Mutating a nanobody against an iclR-type protein

The target is an HTH iclR-type domain-containing protein from Rhodobacterales, possibly a single domain of it.

Target sequence: MNDIRARLDGVRREIEKLKAQESLLLDMLDETPAPKQVRAAKGSVKTTVLDLLDEVGRSGLNAATAVDLAKEKGIDLERGSVSSLLSRLKTDGIVTYDGSAYRLKKFTEMPGITPLRTSSDRSF

Starting nanobody, numbered sequentially rather than by an antibody scheme: QVQLVESGGGLVQAEGSLRLSCLVSGDTSRTYSIGWYRQAPGKQREFVARIFSSGHLNYADSVRGRFTISKDNSKKTLYLQMGSLQPEDTAVYYCRLASYYDYWGQGTQVTVSS

Predicted complex (target, then binder):
């Protein structure tokens, strides 16, 4: 256990070093756009993930997709935290899960057909 | 380090179809997503469609059901199949590769006549 964790930490440090070297070389080439600055979410992870869910709409997202979409926006989300949050949002009834993707409830209507009936209509 | 070259734009009549291509060259190992954006005259650039590195697809509501994004990794080419085209689809279409760096192509003009 300790040996595997130490190996992982070493690999992570080497990745960070290589990223820094890559950024420097790209700046030296002049022809490559400046790298994005990746930062932690300014608000809560919940607020960020809800904004991402709203952006992707009916396509939905999973934790990996949410991390990638956040990185497009210069936001670094921890995948485990996103995964736990999506599960909680599902339990709280805020999102639905179809076996591959989470969606805000408002985006889970049947494709191409708007339901003709609501719970209020059923009351009649 | 990444270059994107769009092609396939042109003039097409309403209800017609068009297929855009985006040839990708360079190091794509750290890609978060690849996709299409468009900009109509006098408007801000808007999202059209993208493929995340996981393979998950995302479409703007305005094109869902009419446009299909796909890629061929062996040809390093991203595609946008556009069907049921309308005059409001007239725009310059840009290929974007999102990674540590944002890469954009030069754009290809699509004009839909009524």
């Amino acid at each position: 256990m300790n040996d595997i964790r130490a190996r992982l930490d070493g690999v992570r440090r080497e990745i960070e070093k290589l990223k820094a070297q890559e950024s420097l070389l790209l700046d030296m080439l002049d022809e490559t756009p400046a790298p994005k600055q990746v930062r932690a979410a300014k608000g809560s992870v919940k607020t960020t993930v809800l904004d991402l869910l709203d952006e992707v709409g009916r396509s939905g997202l999973n934790a990996a997709t949410a991390v990638d979409l956040a990185k497009e926006k210069g936001i670094d989300l921890e995948r485990g935290s996103v995964s736990s949050l999506l599960s909680r949002l599902k339990t709280d009834g805020i999102v639905t899960y179809d076996g591959s993707a989470y969606r805000l409830k408002k985006f889970t209507e049947m494709p191409g057909i708007t339901p003709l009936r609501t719970s209020s209509d059923r009351s009649f | 380090q990444v270059q994107l070259v769009e092609s396939g734009g042109g003039l097409v009549q309403a209800e017609g179809s068009l297929r855009l291509s985006c040839l990708v060259s360079g190091d794509t190992s750290r890609t978060y997503s690849i996709g299409w954006y468009r900009q109509a005259p006098g408007k801000q650039r808007e999202f059209v469609a993208r493929i995340f590195s996981s393979g998950h697809l995302n479409y703007a509501d305005s094109v869902r059901g009419r446009f299909t994004i796909s890629k061929d990794n062996s040809k390093k080419t991203l595609y946008l199949q556009m069907g049921s085209l309308q005059p409001e689809d007239t725009a310059v279409y840009y290929c974007r590769l999102a990674s540590y760096y944002d890469y954009w192509g030069q754009g290809t003009q699509v004009t839909v006549s009524s």

None of these binders has been made or assayed, so every structure and binding effect is a prediction.

1. Q: What happens when the starting nanobody receives T31→I + S54→N + N58→D + A98→S? A: A large predicted loss, so the start remains the best design so far. In CDR2, N58 hydrogen-bonds to target S59 and the backbone of target V56. Aspartate cannot donate such bonds and brings negative charge near target E55, a plausible cost. Binder A98 also lay against target E72, while T31 and S54 made little or no contact. The mutant has no reliable pose, so its new contacts are unknown.

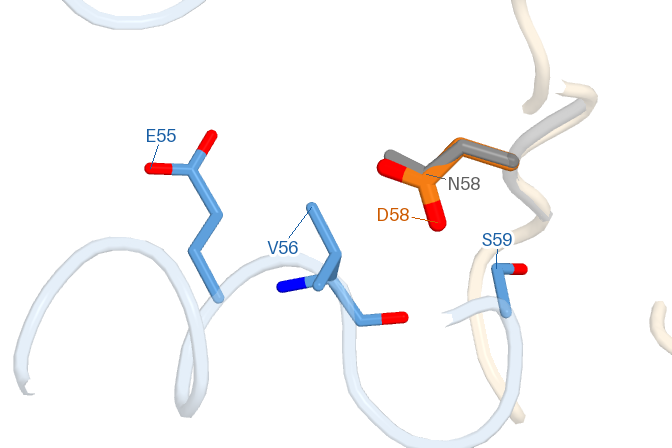
Binder N58→D overlaid on the earlier pose, with the old side chain gray, the new one orange, and target E55, V56 and S59 blue. Dashes in these pictures mark polar contacts in a single prediction; the text counts only contacts that most of the models share.

2. Q: How does S54→N + L57→T + N58→T + A98→S fare? A: Predicted binding is greatly reduced. Binder S54 and L57 only graze target T65 and S59, respectively, so suspicion falls again on N58. Threonine is neutral, but short and branched, and may not reach the amide's partners. The model cannot place this mutant with confidence.

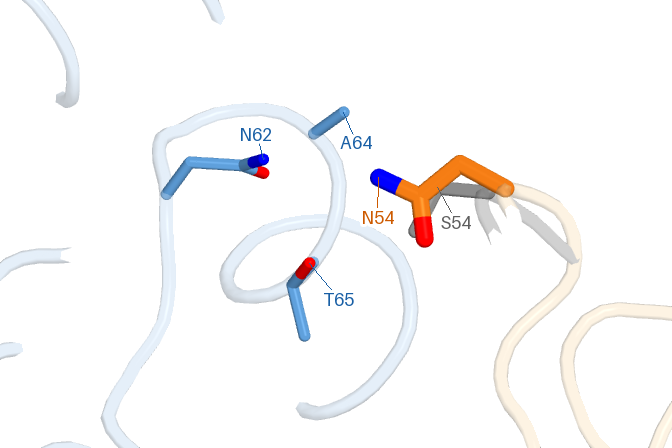
Binder S54→N overlaid on the earlier pose, near target N62, A64 and T65.

3. Q: What about Y32→S + S53→Y + L57→A + Y59→W? A: The predicted effect is strongly negative, with no dependable pose. In CDR1, Y32 rests on helix residues D68, K71 and E72 of the target, a surface that serine is probably too small to cover. Tyrosine at 53 may be too long to keep the serine's hydrogen bond to target D68. Binder Y59 bonds to target S59 through its backbone, which tryptophan could in principle still do.

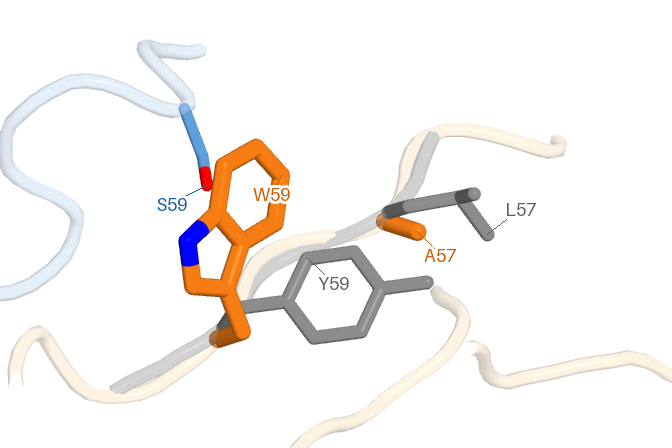
Binder Y59→W and L57→A overlaid on the earlier pose, beside target S59.

4. Q: What follows from changing two arginines, R30→L + R50→D? A: The predicted loss is large, and no convincing complex emerges. Binder R30 has no steady target contact, but R50 in CDR2 forms salt bridges with target E55 and E72. Aspartate would remove both and face the two acids with a like charge, making it the likelier cause.

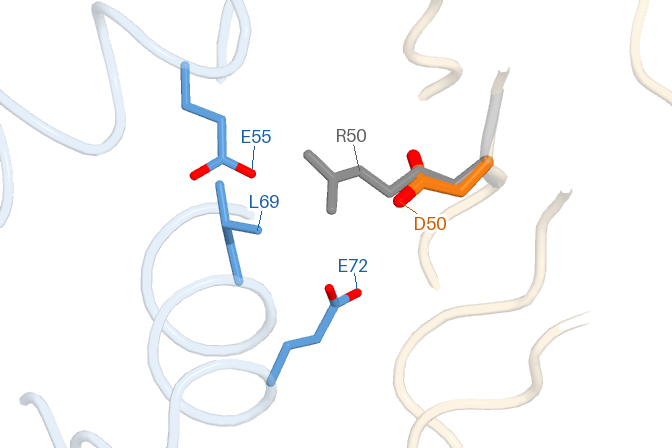
Binder R50→D overlaid on the earlier pose, with target E55, L69 and E72.

5. Q: What does Y32→S + S33→Y + S53→G + A98→G do? A: It sharply reduces predicted binding. All four original residues touch one target helix: S33 and S53 hydrogen-bond to its E72 and D68, and Y32 and A98 lean on it. The new arrangement is uncertain, but glycine offers no side chain, and a ring at 33 may crowd the place where a small hydroxyl fitted.

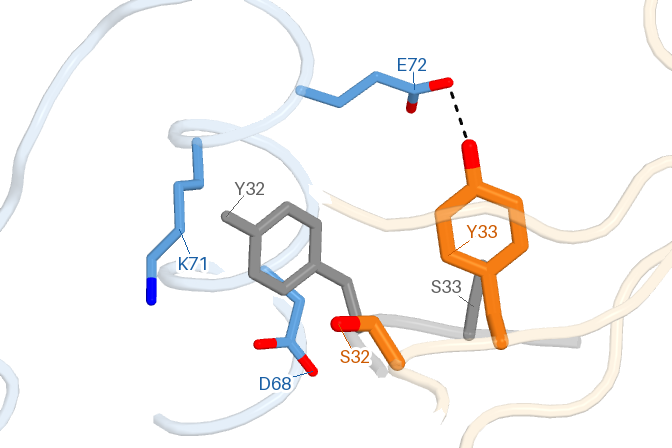
Binder Y32→S and S33→Y, with target D68, K71 and E72.

6. Q: Where does Y32→H + R50→N + H56→R + Y100→N lead? A: To a large predicted loss, without a trustworthy pose. Asparagine at 50 cannot form salt bridges, and an arginine at 56 is unlikely to stand in for the missing one, since H56 binds elsewhere, at the backbone of target S59 and G60. The mutant also gives up the Y32 ring and the contact of Y100 in CDR3 with target K19, so the blame cannot be assigned.

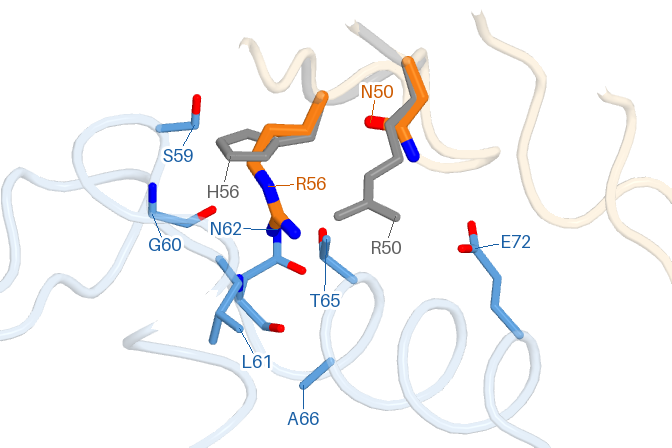
Binder H56→R and R50→N overlaid on the earlier pose, with target residues including S59, G60, T65 and E72.

7. Q: What is the effect of Y32→F + R50→L? A: Predicted binding is reduced, though less severely than in the preceding mutants, and the pose is again unresolved. Phenylalanine keeps a ring that could lie on the target helix, which may soften the loss. Leucine cannot pair with target E55 and E72, consistent with a need for positive charge at binder position 50.

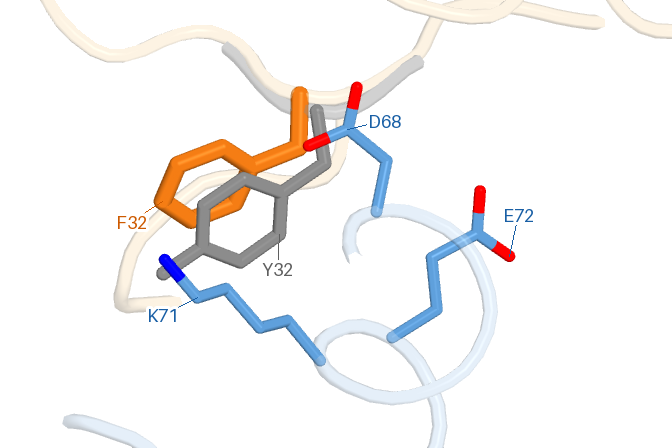
Binder Y32→F overlaid on the earlier pose, against target D68, K71 and E72.

8. Q: How does the nanobody respond to F52→Y + R96→M + Y100→E + Y103→F? A: With a large predicted loss and no settled binding mode. Binder F52 sits on target T65 and L69, where an added hydroxyl might be buried without a partner. Methionine at 96 would relieve a like-charge encounter with target K36 but sacrifice a salt bridge to target E72. The tyrosines that touched target K19 and P33 change too, so several causes are possible.

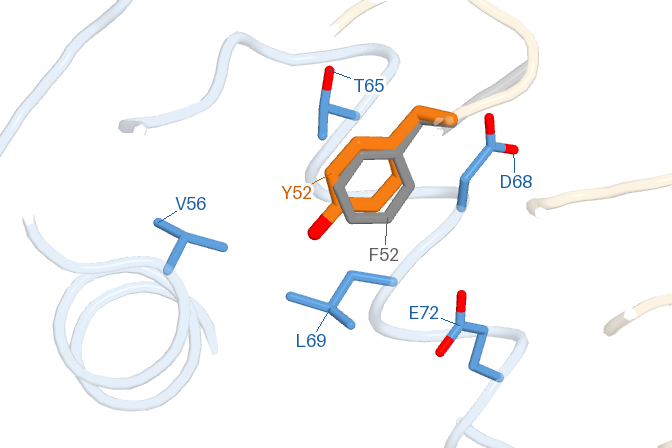
Binder F52→Y overlaid on the earlier pose, among target V56, T65, D68, L69 and E72.

9. Q: What comes of Y32→H + A98→W? A: A strongly negative predicted effect. Both original residues touch target E72. Tryptophan may not fit where the small A98 of CDR3 sat, and histidine offers less surface than tyrosine. Without a reliable pose, both explanations remain inferences.

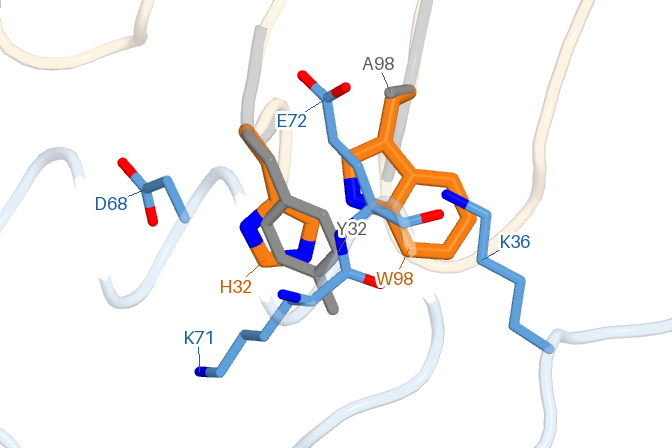
Binder A98→W and Y32→H overlaid on the earlier pose, with target K36, D68, K71 and E72.

10. Q: And H56→F + A98→S? A: A predicted gain, and this mutant becomes the best design so far. Binder H56 hydrogen-bonded to the backbone of target S59 and G60, whereas F56 nestles against target L61, N62, T65 and A101. Burying a nonpolar ring there may repay the lost bonds. Binder S98 keeps the contact with target E72 and adds a hydrogen bond to target K36. Neither mutation is tested alone, and A98→S also appeared in mutants 1 and 2, so it cannot ensure a gain.

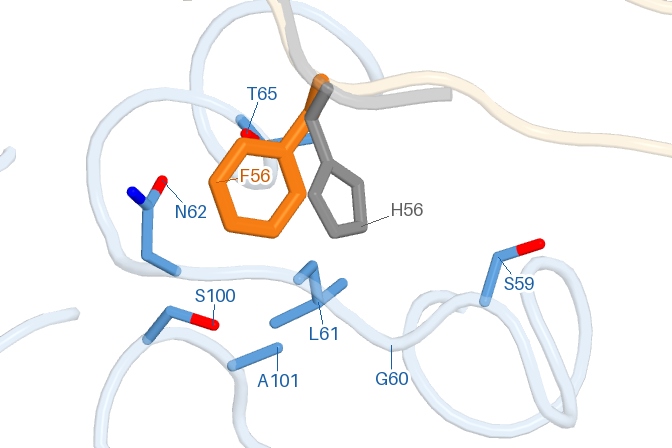
Binder H56→F, with target S59, G60, L61, N62, T65, S100 and A101.

11. Q: With F56 and S98 carried forward, what does T31→I + S33→A + F56→N + N58→T bring? A: Predicted binding falls far below that of the best design so far, and the pose is undetermined. Alanine at 33 cannot hydrogen-bond to target E72, asparagine at 56 lacks the ring's broad surface, and threonine at 58 may miss target S59.

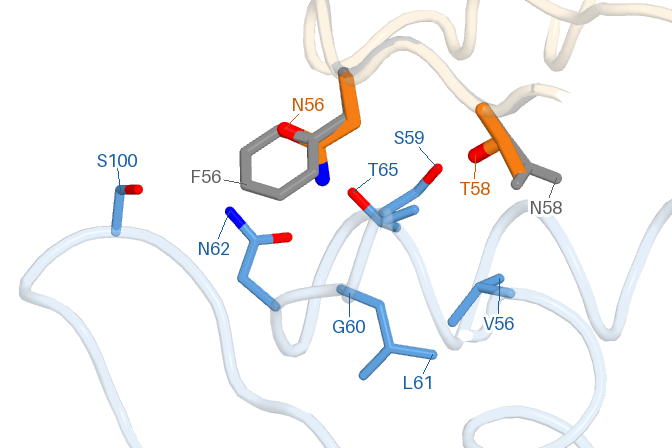
Binder F56→N and N58→T overlaid on the earlier pose, with target residues including V56, S59, L61, N62 and T65.

12. Q: What about F56→K + Y100→F? A: Here the predicted loss is large, with no credible pose. Lysine puts a flexible, charged chain where F56 met uncharged target residues. Binder Y100, now resting on target P35, loses only its hydroxyl, so position 56 seems the likelier cause.

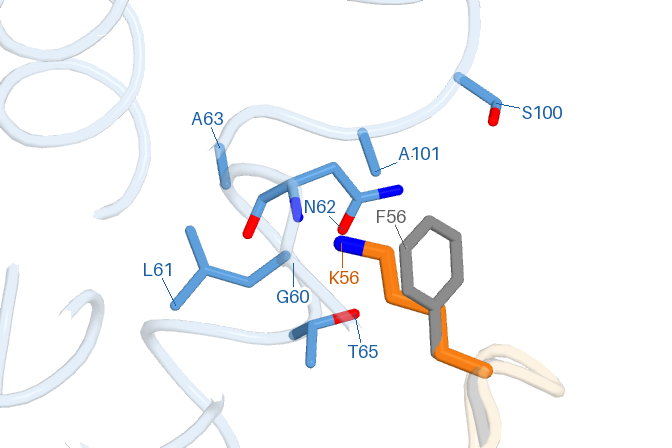
Binder F56→K overlaid on the earlier pose, with target residues including L61, N62, T65 and A101.

13. Q: How does T31→I + F56→N + L57→T + N58→T compare? A: Its predicted effect is strongly negative, and its contacts cannot be established. Unlike mutant 11, it keeps S33, so losing that serine is not required for a steep drop. Since binder T31 and L57 contribute little contact, the shared changes at 56 and 58, which grip the target loop around S59 to N62, are the natural suspects.

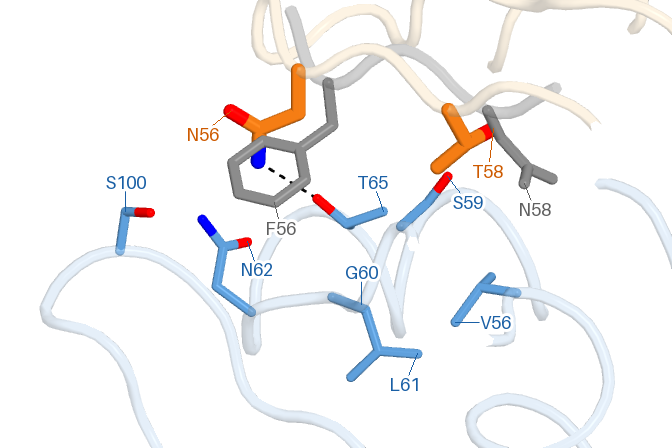
Binder F56→N and N58→T, with target residues including V56, S59, G60, L61, N62 and T65.

14. Q: What results from S54→D + Y100→Q + Y101→L + Y103→A? A: Greatly reduced predicted binding, with no firm placement on the target. The three CDR3 tyrosines cover target P33, A34 and P35. Aromatic rings pack well against prolines, and these replacements probably cover them less well. Aspartate may also disturb the hydrogen bond that binder S54 now makes to target T65.

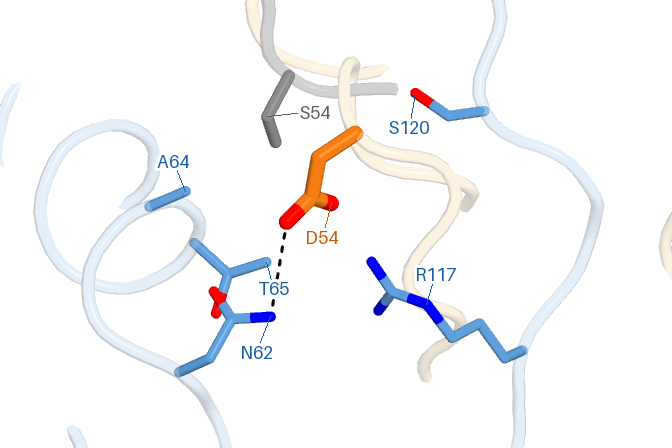
Binder S54→D, with target N62, A64, T65, R117 and S120.

15. Q: What happens with I34→M + G55→S + L57→P + S99→T? A: Predicted binding is improved, giving a new best design so far. The mutated residues' own contacts do not explain it: 34 and 55 still make no steady contact, 57 still brushes target S59, and 99 keeps its backbone bond to target K36. The pose shifts, perhaps because CDR2 is reshaped. Binder S33 gains packing on target E72, R50 gains it on target L69, and N58 regains its bond to the target V56 backbone. Meanwhile, binder S54 loses its bond to target T65, and F56 leaves target L61 and N62.

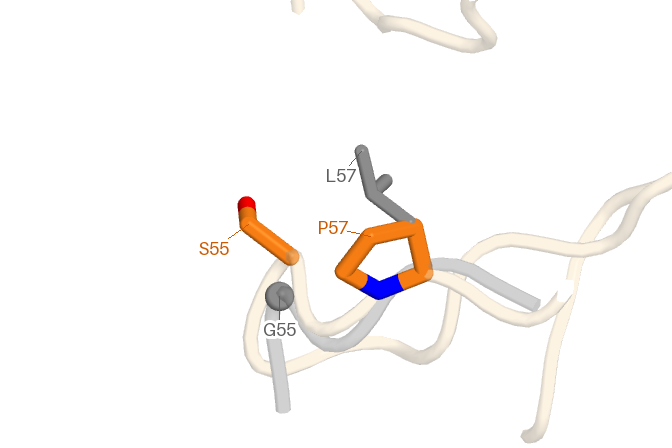
Binder L57→P and G55→S, with no target residue near enough to be drawn.

16. Q: Building on that design, what does R50→E + F56→R + S98→D + D102→E do? A: It gives a large predicted loss and no reliable pose. Glutamate at 50 would probably repel target E55 and E72, while arginine at 56 replaces a ring lying on target S59, G60, T65 and A101. The acids at 98 and 102 could in principle pair with target K36, as D102 already did, but any benefit is hidden.

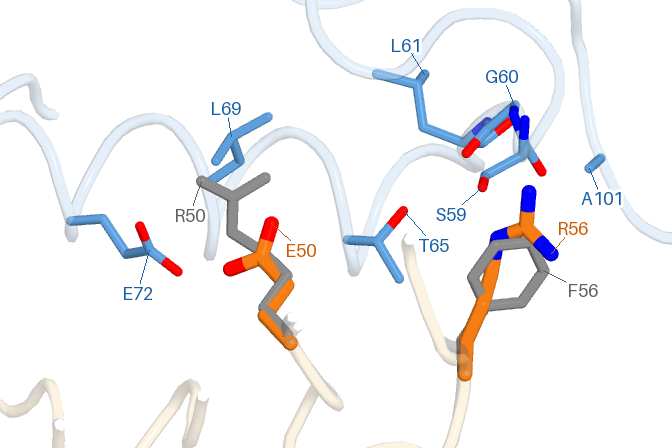
Binder F56→R and R50→E overlaid on the earlier pose, with target residues including S59, G60, T65, L69, E72 and A101.

The best design overall is mutant 15, which carries I34→M + G55→S + H56→F + L57→P + A98→S + S99→T. It shows a large predicted gain over the start, with moderate confidence in the modelled interface.

Final sequence: QVQLVESGGGLVQAEGSLRLSCLVSGDTSRTYSMGWYRQAPGKQREFVARIFSSSFPNYADSVRGRFTISKDNSKKTLYLQMGSLQPEDTAVYYCRLSTYYDYWGQGTQVTVSS

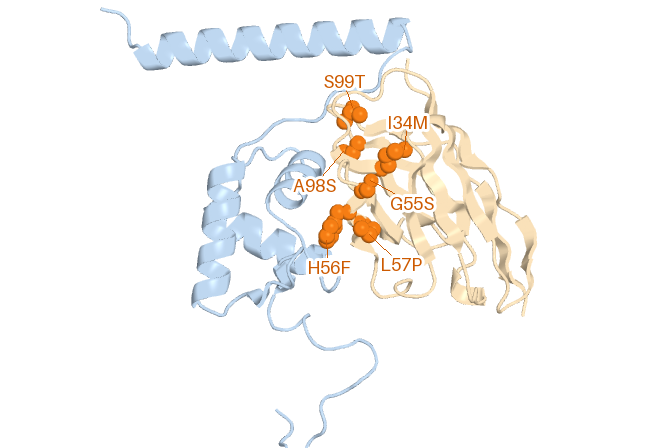
The whole final complex, with the target pale blue, the binder pale orange, and side chains that differ from the start as orange spheres.

What, then, does this target want? Every mutant combines several changes, so the preferences at single positions are inferred. Against the acidic helical surface formed by target E55, D68 and E72, the predictions favor arginines at binder 50 and 96, small hydrogen-bonding serines at 33 and 53, and aromatic rings at 32 and 52. Along the target loop around S59, they favor phenylalanine at binder 56 and asparagine at 58. For target P33 to K36, they favor CDR3 tyrosines at 100, 101 and 103 over the prolines, with S98 and D102 meeting the lysine.

The predictions argue against removing or reversing the charge at binder 50, putting asparagine, lysine or arginine at 56, replacing N58, introducing bulk at 33, 53 or 98, and stripping CDR3 of its rings. They leave room for change at 34, 55 and 57, which make little or no contact with the target.